The target is ribonuclease VapC from the Terrabacteria group.

Target sequence: MIAVLTDTSVLLKWFHLEGEDEVPAARAMLRAHRAEQVDVKILDLSMYELGNILLRKLGWTARDVADQLDDVHILCGSPLALVDVWRREAADLAEQHGLSFYDAAFAAAARGLGVSLVSADRQLLAAGLAESVTGYLERMRLS

Starting nanobody, numbered sequentially rather than by an antibody scheme: DVQLQASGGGSVQAGGSLRLSCVASQNNIFKYWSGWYRQVPGSQRERVALIFEDITDYAGSVEGRFTISRDNAKNSIYLQMNNLKPEDSAVYYCRAVSSRVYWGQGTQVTVSS

All structures and effects on binding described here come from computation, not experiment.

What happens when the binder takes Leu50→Met in CDR2? Predicted affinity is about unchanged, so the starting design remains the incumbent. Leucine only grazes the target's Asp71, while methionine rests against Asp71 and Leu75, but the extra contact brings no evident benefit.

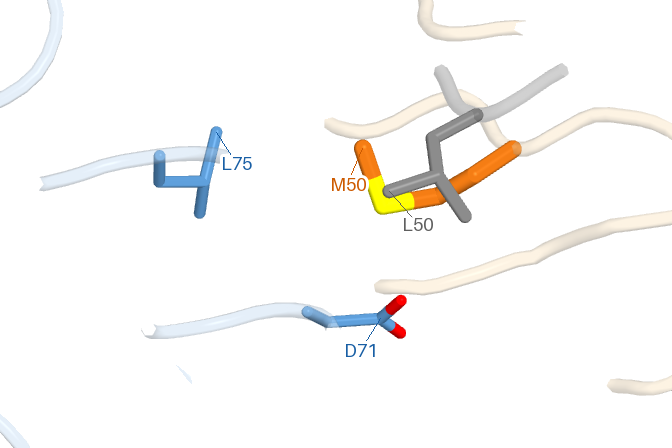
Leu50→Met beside target Asp71 and Leu75, with the old side chain gray, the new one orange and target residues blue. Each close-up shows one of several predicted models, with close polar atoms joined by dashes; some don't hold up in repeat predictions, and the text doesn't count them.

How do Phe52→Arg and Glu53→Ala in CDR2 fare with Val101→Phe in CDR3? They are predicted to diminish binding. In the incumbent, Phe52 lies against the target's Trp14, Arg27 and Leu30, Glu53 forms salt bridges with its Arg27 and Arg31, and Val101 meets its Trp60 and Asp64. The new design cannot be placed reliably. Making CDR2 more positive beside arginines may hurt, though no swap is isolated.

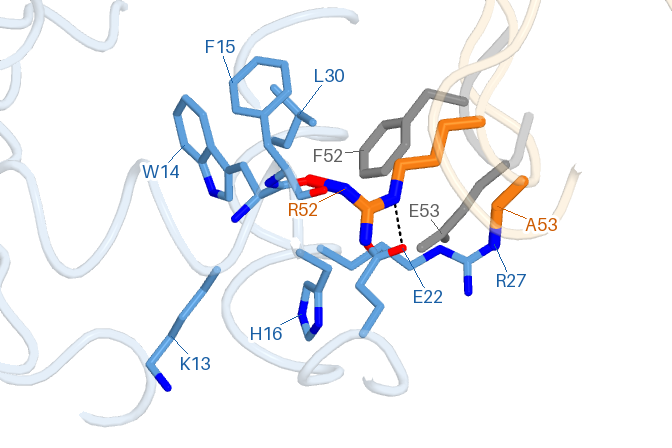
Phe52→Arg and Glu53→Ala, with target residues including Trp14, Arg27 and Leu30.

What if Leu50→Met is paired with Phe52→Lys? The result is a large predicted loss, with no dependable model of the complex. Since Met50 was tolerated alone, lysine is the likelier cause, perhaps because it brings a positive charge toward the target's Arg27 and hydrophobic Trp14 and Leu30.

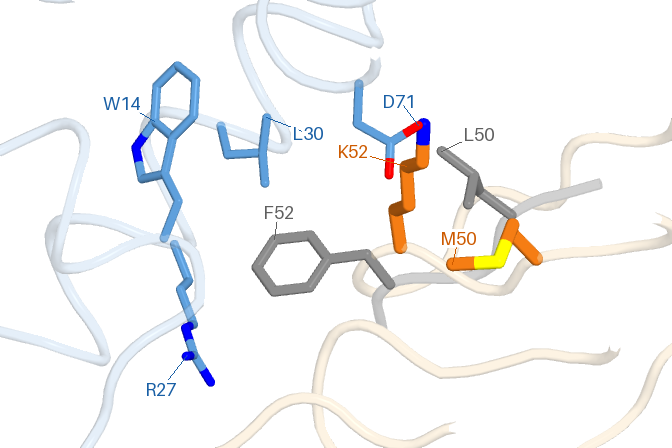
Phe52→Lys and Leu50→Met, with target Trp14, Arg27, Leu30 and Asp71.

Do Tyr32→Met in CDR1 and Asp54→Gln in CDR2 make a difference? They are predicted to be tolerated, without displacing the incumbent. Methionine keeps tyrosine's contact with the target's Arg27 and adds Trp14, Phe15 and Leu17. Glutamine gives up aspartate's faint contact with target Arg31.

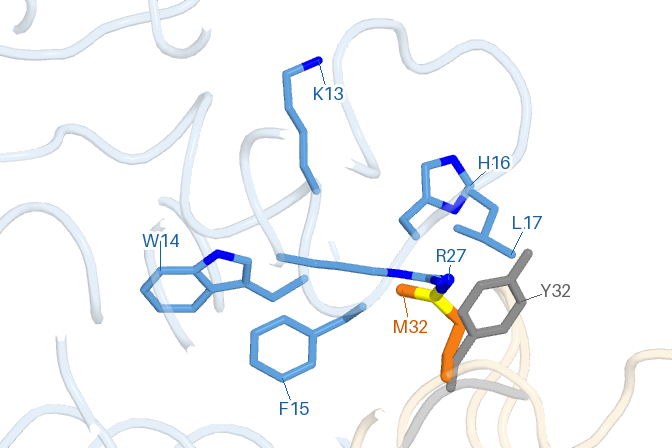
Tyr32→Met, with target residues including Trp14, Phe15, Leu17 and Arg27.

What comes of Phe52→Tyr with Ile55→Val, both in CDR2? This design is predicted to bind more weakly, and its position on the target is uncertain. Tyrosine adds a hydroxyl to a ring that lay against the target's Trp14 and Leu30, while valine shortens a side chain that covered its Leu30, Arg31 and Arg34. Either could disturb the fit.

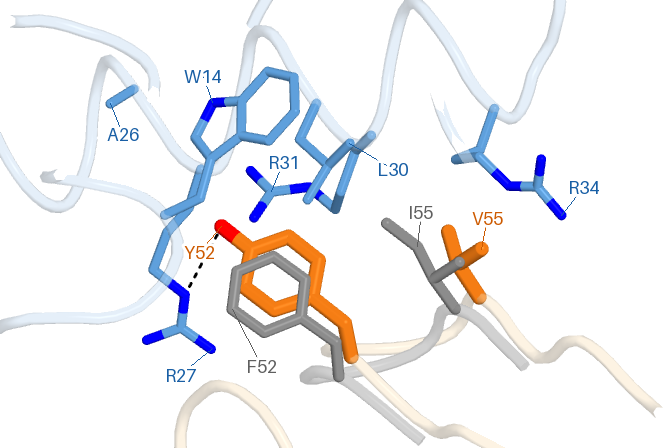
Phe52→Tyr and Ile55→Val, with target residues including Trp14, Leu30, Arg31 and Arg34.

And Phe52→Ile and Glu53→Arg, together with Arg95→Asn in CDR3? Predicted affinity decreases sharply, and no convincing arrangement emerges. The binder's Arg95 had a salt bridge to target Asp71 and a hydrogen bond to Gln68. Removing that charge while reversing the one at position 53 plausibly spoils two charge pairings, and isoleucine's share is unknown.

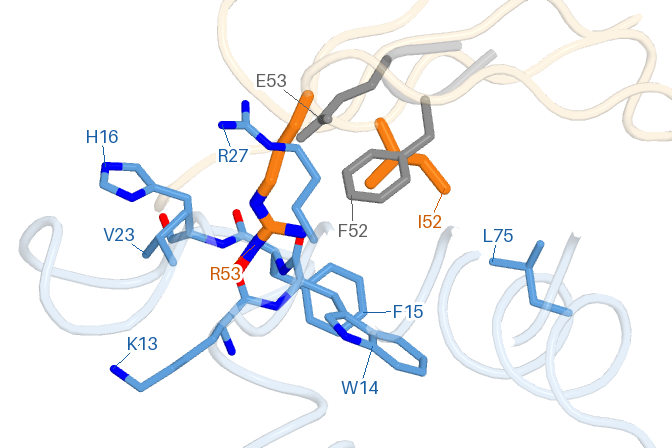
Glu53→Arg and Phe52→Ile, with target residues including Trp14, Phe15 and Arg27.

How does the binder respond to Glu53→Ile with Arg100→His in CDR3? Predicted binding stays level, and the incumbent stands. Isoleucine still touches the target's Arg27 but loses the salt bridges to Arg27 and Arg31. The binder's Asp54 now pairs with Arg31, which may compensate. Position 100 only skims target Trp60 with either side chain.

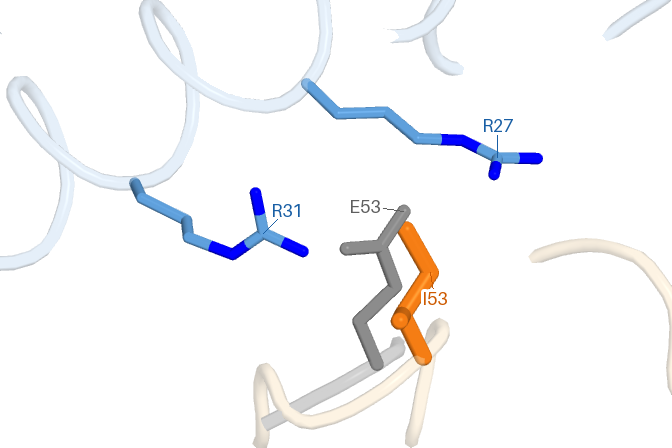
Glu53→Ile beside target Arg27 and Arg31.

What does Ile55→Arg do alone? It is predicted to be severely damaging. Isoleucine sat against the target's Leu30, Arg31 and Arg34. The altered complex cannot be modelled with confidence, but a reasonable inference is that arginine sacrifices hydrophobic packing and is repelled by those arginines.

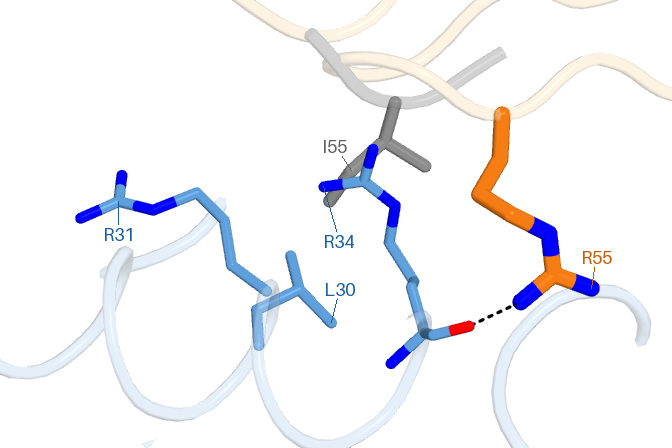
Ile55→Arg, with target Leu30, Arg31 and Arg34.

Where do Tyr32→Asn and Asp54→Trp lead? Predicted affinity hardly moves. Asparagine replaces tyrosine's packing against the target's Arg27 with a hydrogen bond and reaches Leu17, while tryptophan leans on target Arg31 more fully than aspartate did. Both binder positions appear permissive.

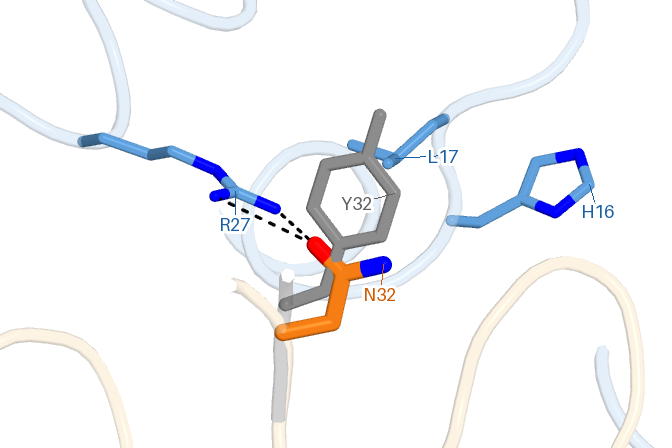
Tyr32→Asn beside target His16, Leu17 and Arg27.

What is the effect of Arg95→Glu by itself? The design is predicted to bind far more weakly, and has no trustworthy placement. Arginine bonded to the target's Gln68 and Asp71, so glutamate probably turns attraction into repulsion on a helix that also carries Asp64 and Asp67.

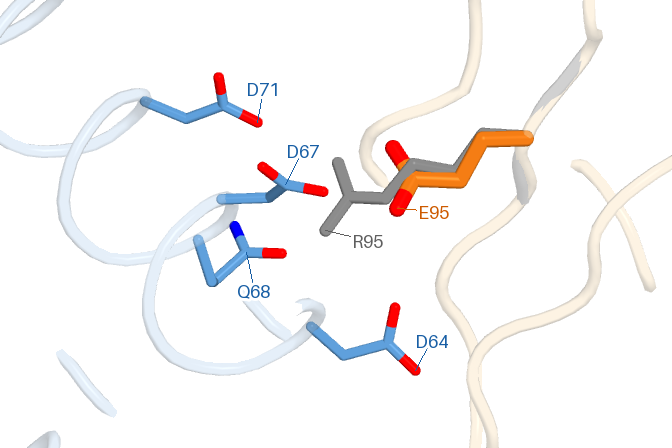
Arg95→Glu laid onto the incumbent's pose, with target Asp64, Asp67, Gln68 and Asp71.

Does Asp54→Ser shift anything? The swap is predicted to be neutral, and the starting design is still the incumbent. Both side chains merely brush the target's Arg31, so there seems little to lose.

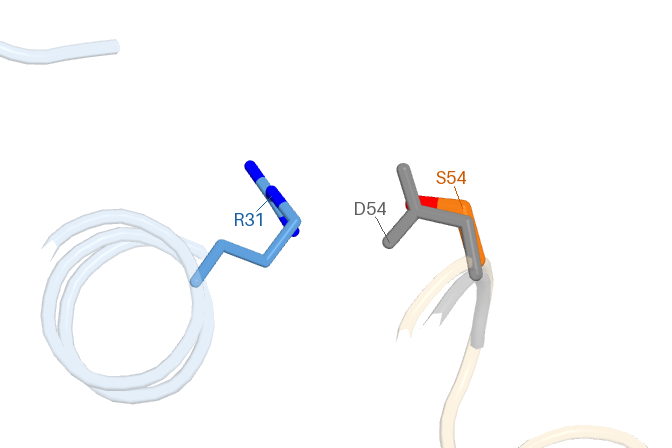
Asp54→Ser beside target Arg31.

What about Tyr32→His? It is predicted to be tolerated, with no gain. Like asparagine, histidine trades packing against the target's Arg27 for a hydrogen bond and touches Leu17, apparently an even exchange.

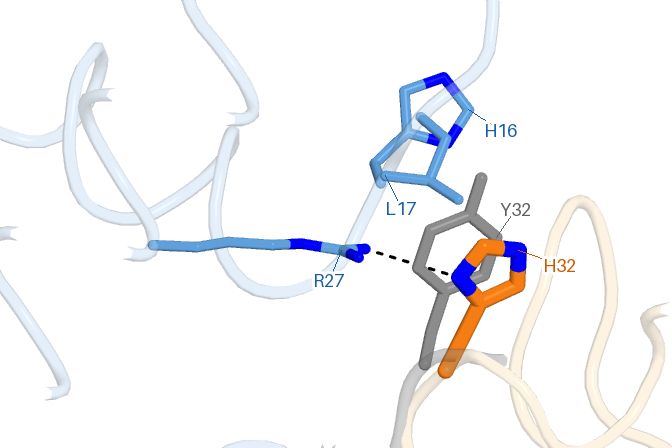
Tyr32→His beside target His16, Leu17 and Arg27.

How does Phe52→Leu fare with Asp57→Tyr, also in CDR2? The pair is predicted to boost binding greatly, and this design becomes the incumbent. Leucine keeps contact with the target's Arg27 but leaves Trp14 and Leu30. Position 57 abandons a salt bridge with target Arg34 to lie against Ile74, a suitable hydrophobic partner for an aromatic ring.

Elsewhere, the binder's framework Arg47 gains a salt bridge to target Asp71 and a hydrogen bond to the backbone of Asp67. Binder Asp54 settles against target Arg31, while binder Tyr32 leaves Arg27. The gain may reflect this wider adjustment, and neither swap can be credited alone.

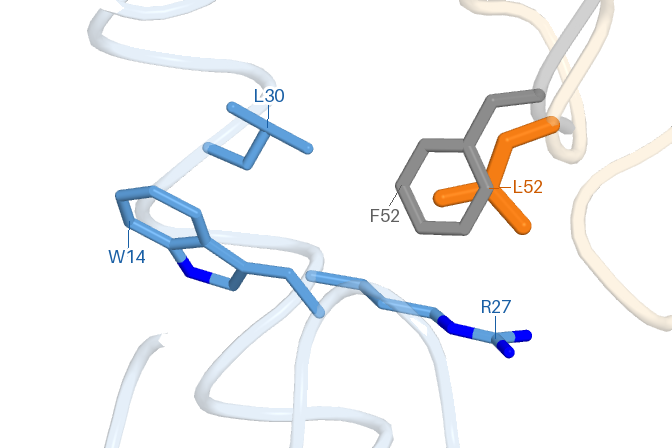
Phe52→Leu, with target Trp14, Arg27 and Leu30.

What if this incumbent takes Glu53→Gln, plus Ser98→Phe and Ser99→Gly in CDR3? A large predicted loss follows. Glutamine touches the target's Arg27 but forfeits the salt bridges to Arg27 and Arg31. Phe98 finds no lasting partner where serine grazed target Leu17 and Trp60, and Gly99 retains the backbone hydrogen bond to Trp60. The lost charge may matter, but Ile53 was tolerated earlier, so altered CDR3 shape or flexibility could also be responsible.

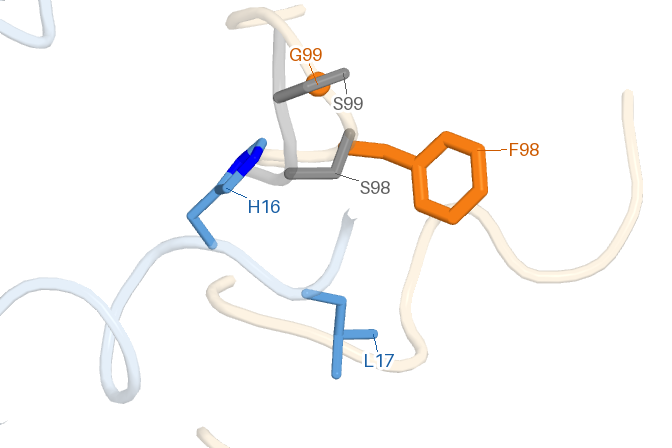
Ser99→Gly and Ser98→Phe, with target His16 and Leu17.

How do Ile55→Thr and Tyr57→His compare with the incumbent? Predicted affinity decreases, so neither is kept. Threonine meets the target's Arg34 instead of Leu30 and Arg31, while histidine stays on Ile74. The binder's Leu52 and Asp54 also lose their hold on target Arg27 and Arg31, respectively, suggesting that the smaller, more polar pair seats CDR2 less well.

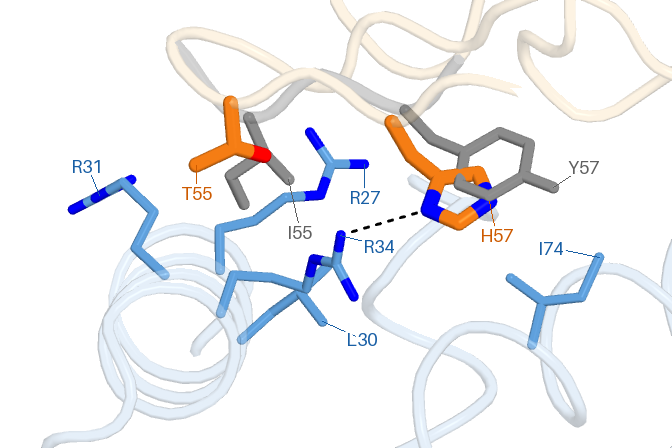
Ile55→Thr and Tyr57→His, with target Arg27, Leu30, Arg31, Arg34 and Ile74.

What does Tyr32→Glu bring? Predicted binding is much the same, and tyrosine stays. Glutamate exchanges contact with the target's His16 for contact with Leu17 and a salt bridge to Arg27. Meanwhile the binder's Arg45 loses its packing against target Arg63 and its bridge to Asp67, possibly cancelling any benefit.

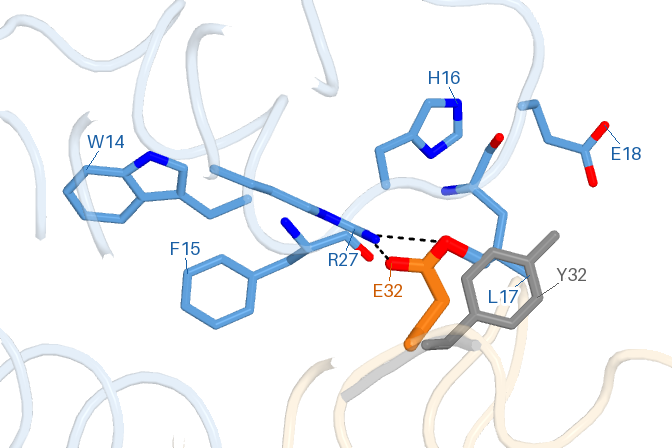
Tyr32→Glu, with target residues including His16, Leu17 and Arg27.

What results from Trp33→Glu in CDR1, Glu53→Asp and Ser98→Leu? The combination is predicted to be advantageous and becomes the incumbent. Tryptophan touched the target's Phe15 and Leu75 and hydrogen-bonded to Asp71. Glutamate keeps Phe15 and bonds to Gln68, though it lies against the like-charged Asp71. Asp53 preserves the bridges to target Arg27 and Arg31, and Leu98 only skims His16 and Trp60. With binder Arg45 also losing its bridge to target Asp67, the contacts do not readily explain the gain.

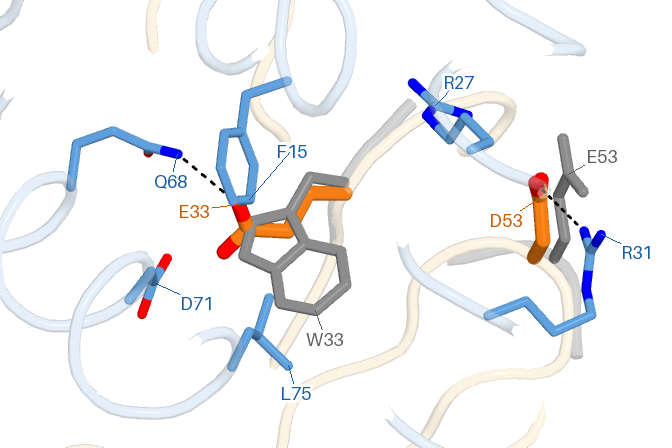
Trp33→Glu and Glu53→Asp, with target Phe15, Arg27, Arg31, Gln68, Asp71 and Leu75.

And what of Phe30→Gly in CDR1? This design is predicted to bind more tightly and takes over as incumbent. Neither residue makes sustained contact with the target. The binder's Val97 gains contact with target Gln68, and its Glu33 stops pressing against Asp71. Glycine may let the loop relax, which would be an indirect effect.

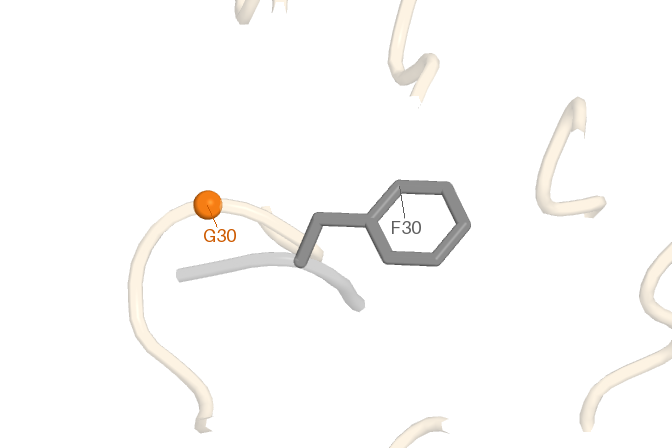
Phe30→Gly, with no target residue near enough to draw.

The best design overall carries Phe30→Gly, Trp33→Glu, Phe52→Leu, Glu53→Asp, Asp57→Tyr and Ser98→Leu. It is predicted to bind far more tightly than the start, through a confidently modelled interface.

Its sequence: DVQLQASGGGSVQAGGSLRLSCVASQNNIGKYESGWYRQVPGSQRERVALILDDITYYAGSVEGRFTISRDNAKNSIYLQMNNLKPEDSAVYYCRAVLSRVYWGQGTQVTVSS

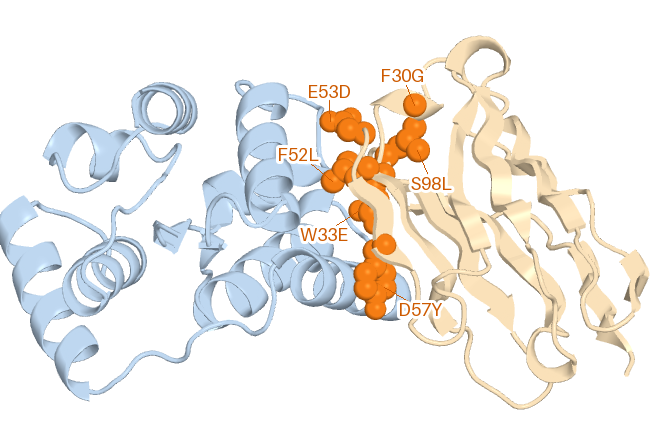
The whole final complex, with the target pale blue, the binder pale orange and side chains that differ from the start as orange spheres.

What, then, does this target want from a binder? The predictions favor complementing two oppositely charged patches. Facing the target's Arg27, Leu30, Arg31 and Arg34, they favor hydrophobic Ile55 with acidic side chains nearby at 53 and 54, although either acid could be replaced in the starting design. Facing its acidic helix around Asp71, they favor Arg95, supported by Arg47. The largest predicted gain comes from leucine at 52 together with tyrosine at 57, whose ring covers target Ile74. The binder's Val97 and Val101 supply hydrophobic contact with target Trp60.

In CDR1, position 32 accepts varied side chains, glycine is favored at 30, and Glu33 is supported only in company with Asp53 and Leu98. The predictions argue against positive charge at 52 or 55, an acid at 95, and the smaller, more polar pairing of Thr55 with His57.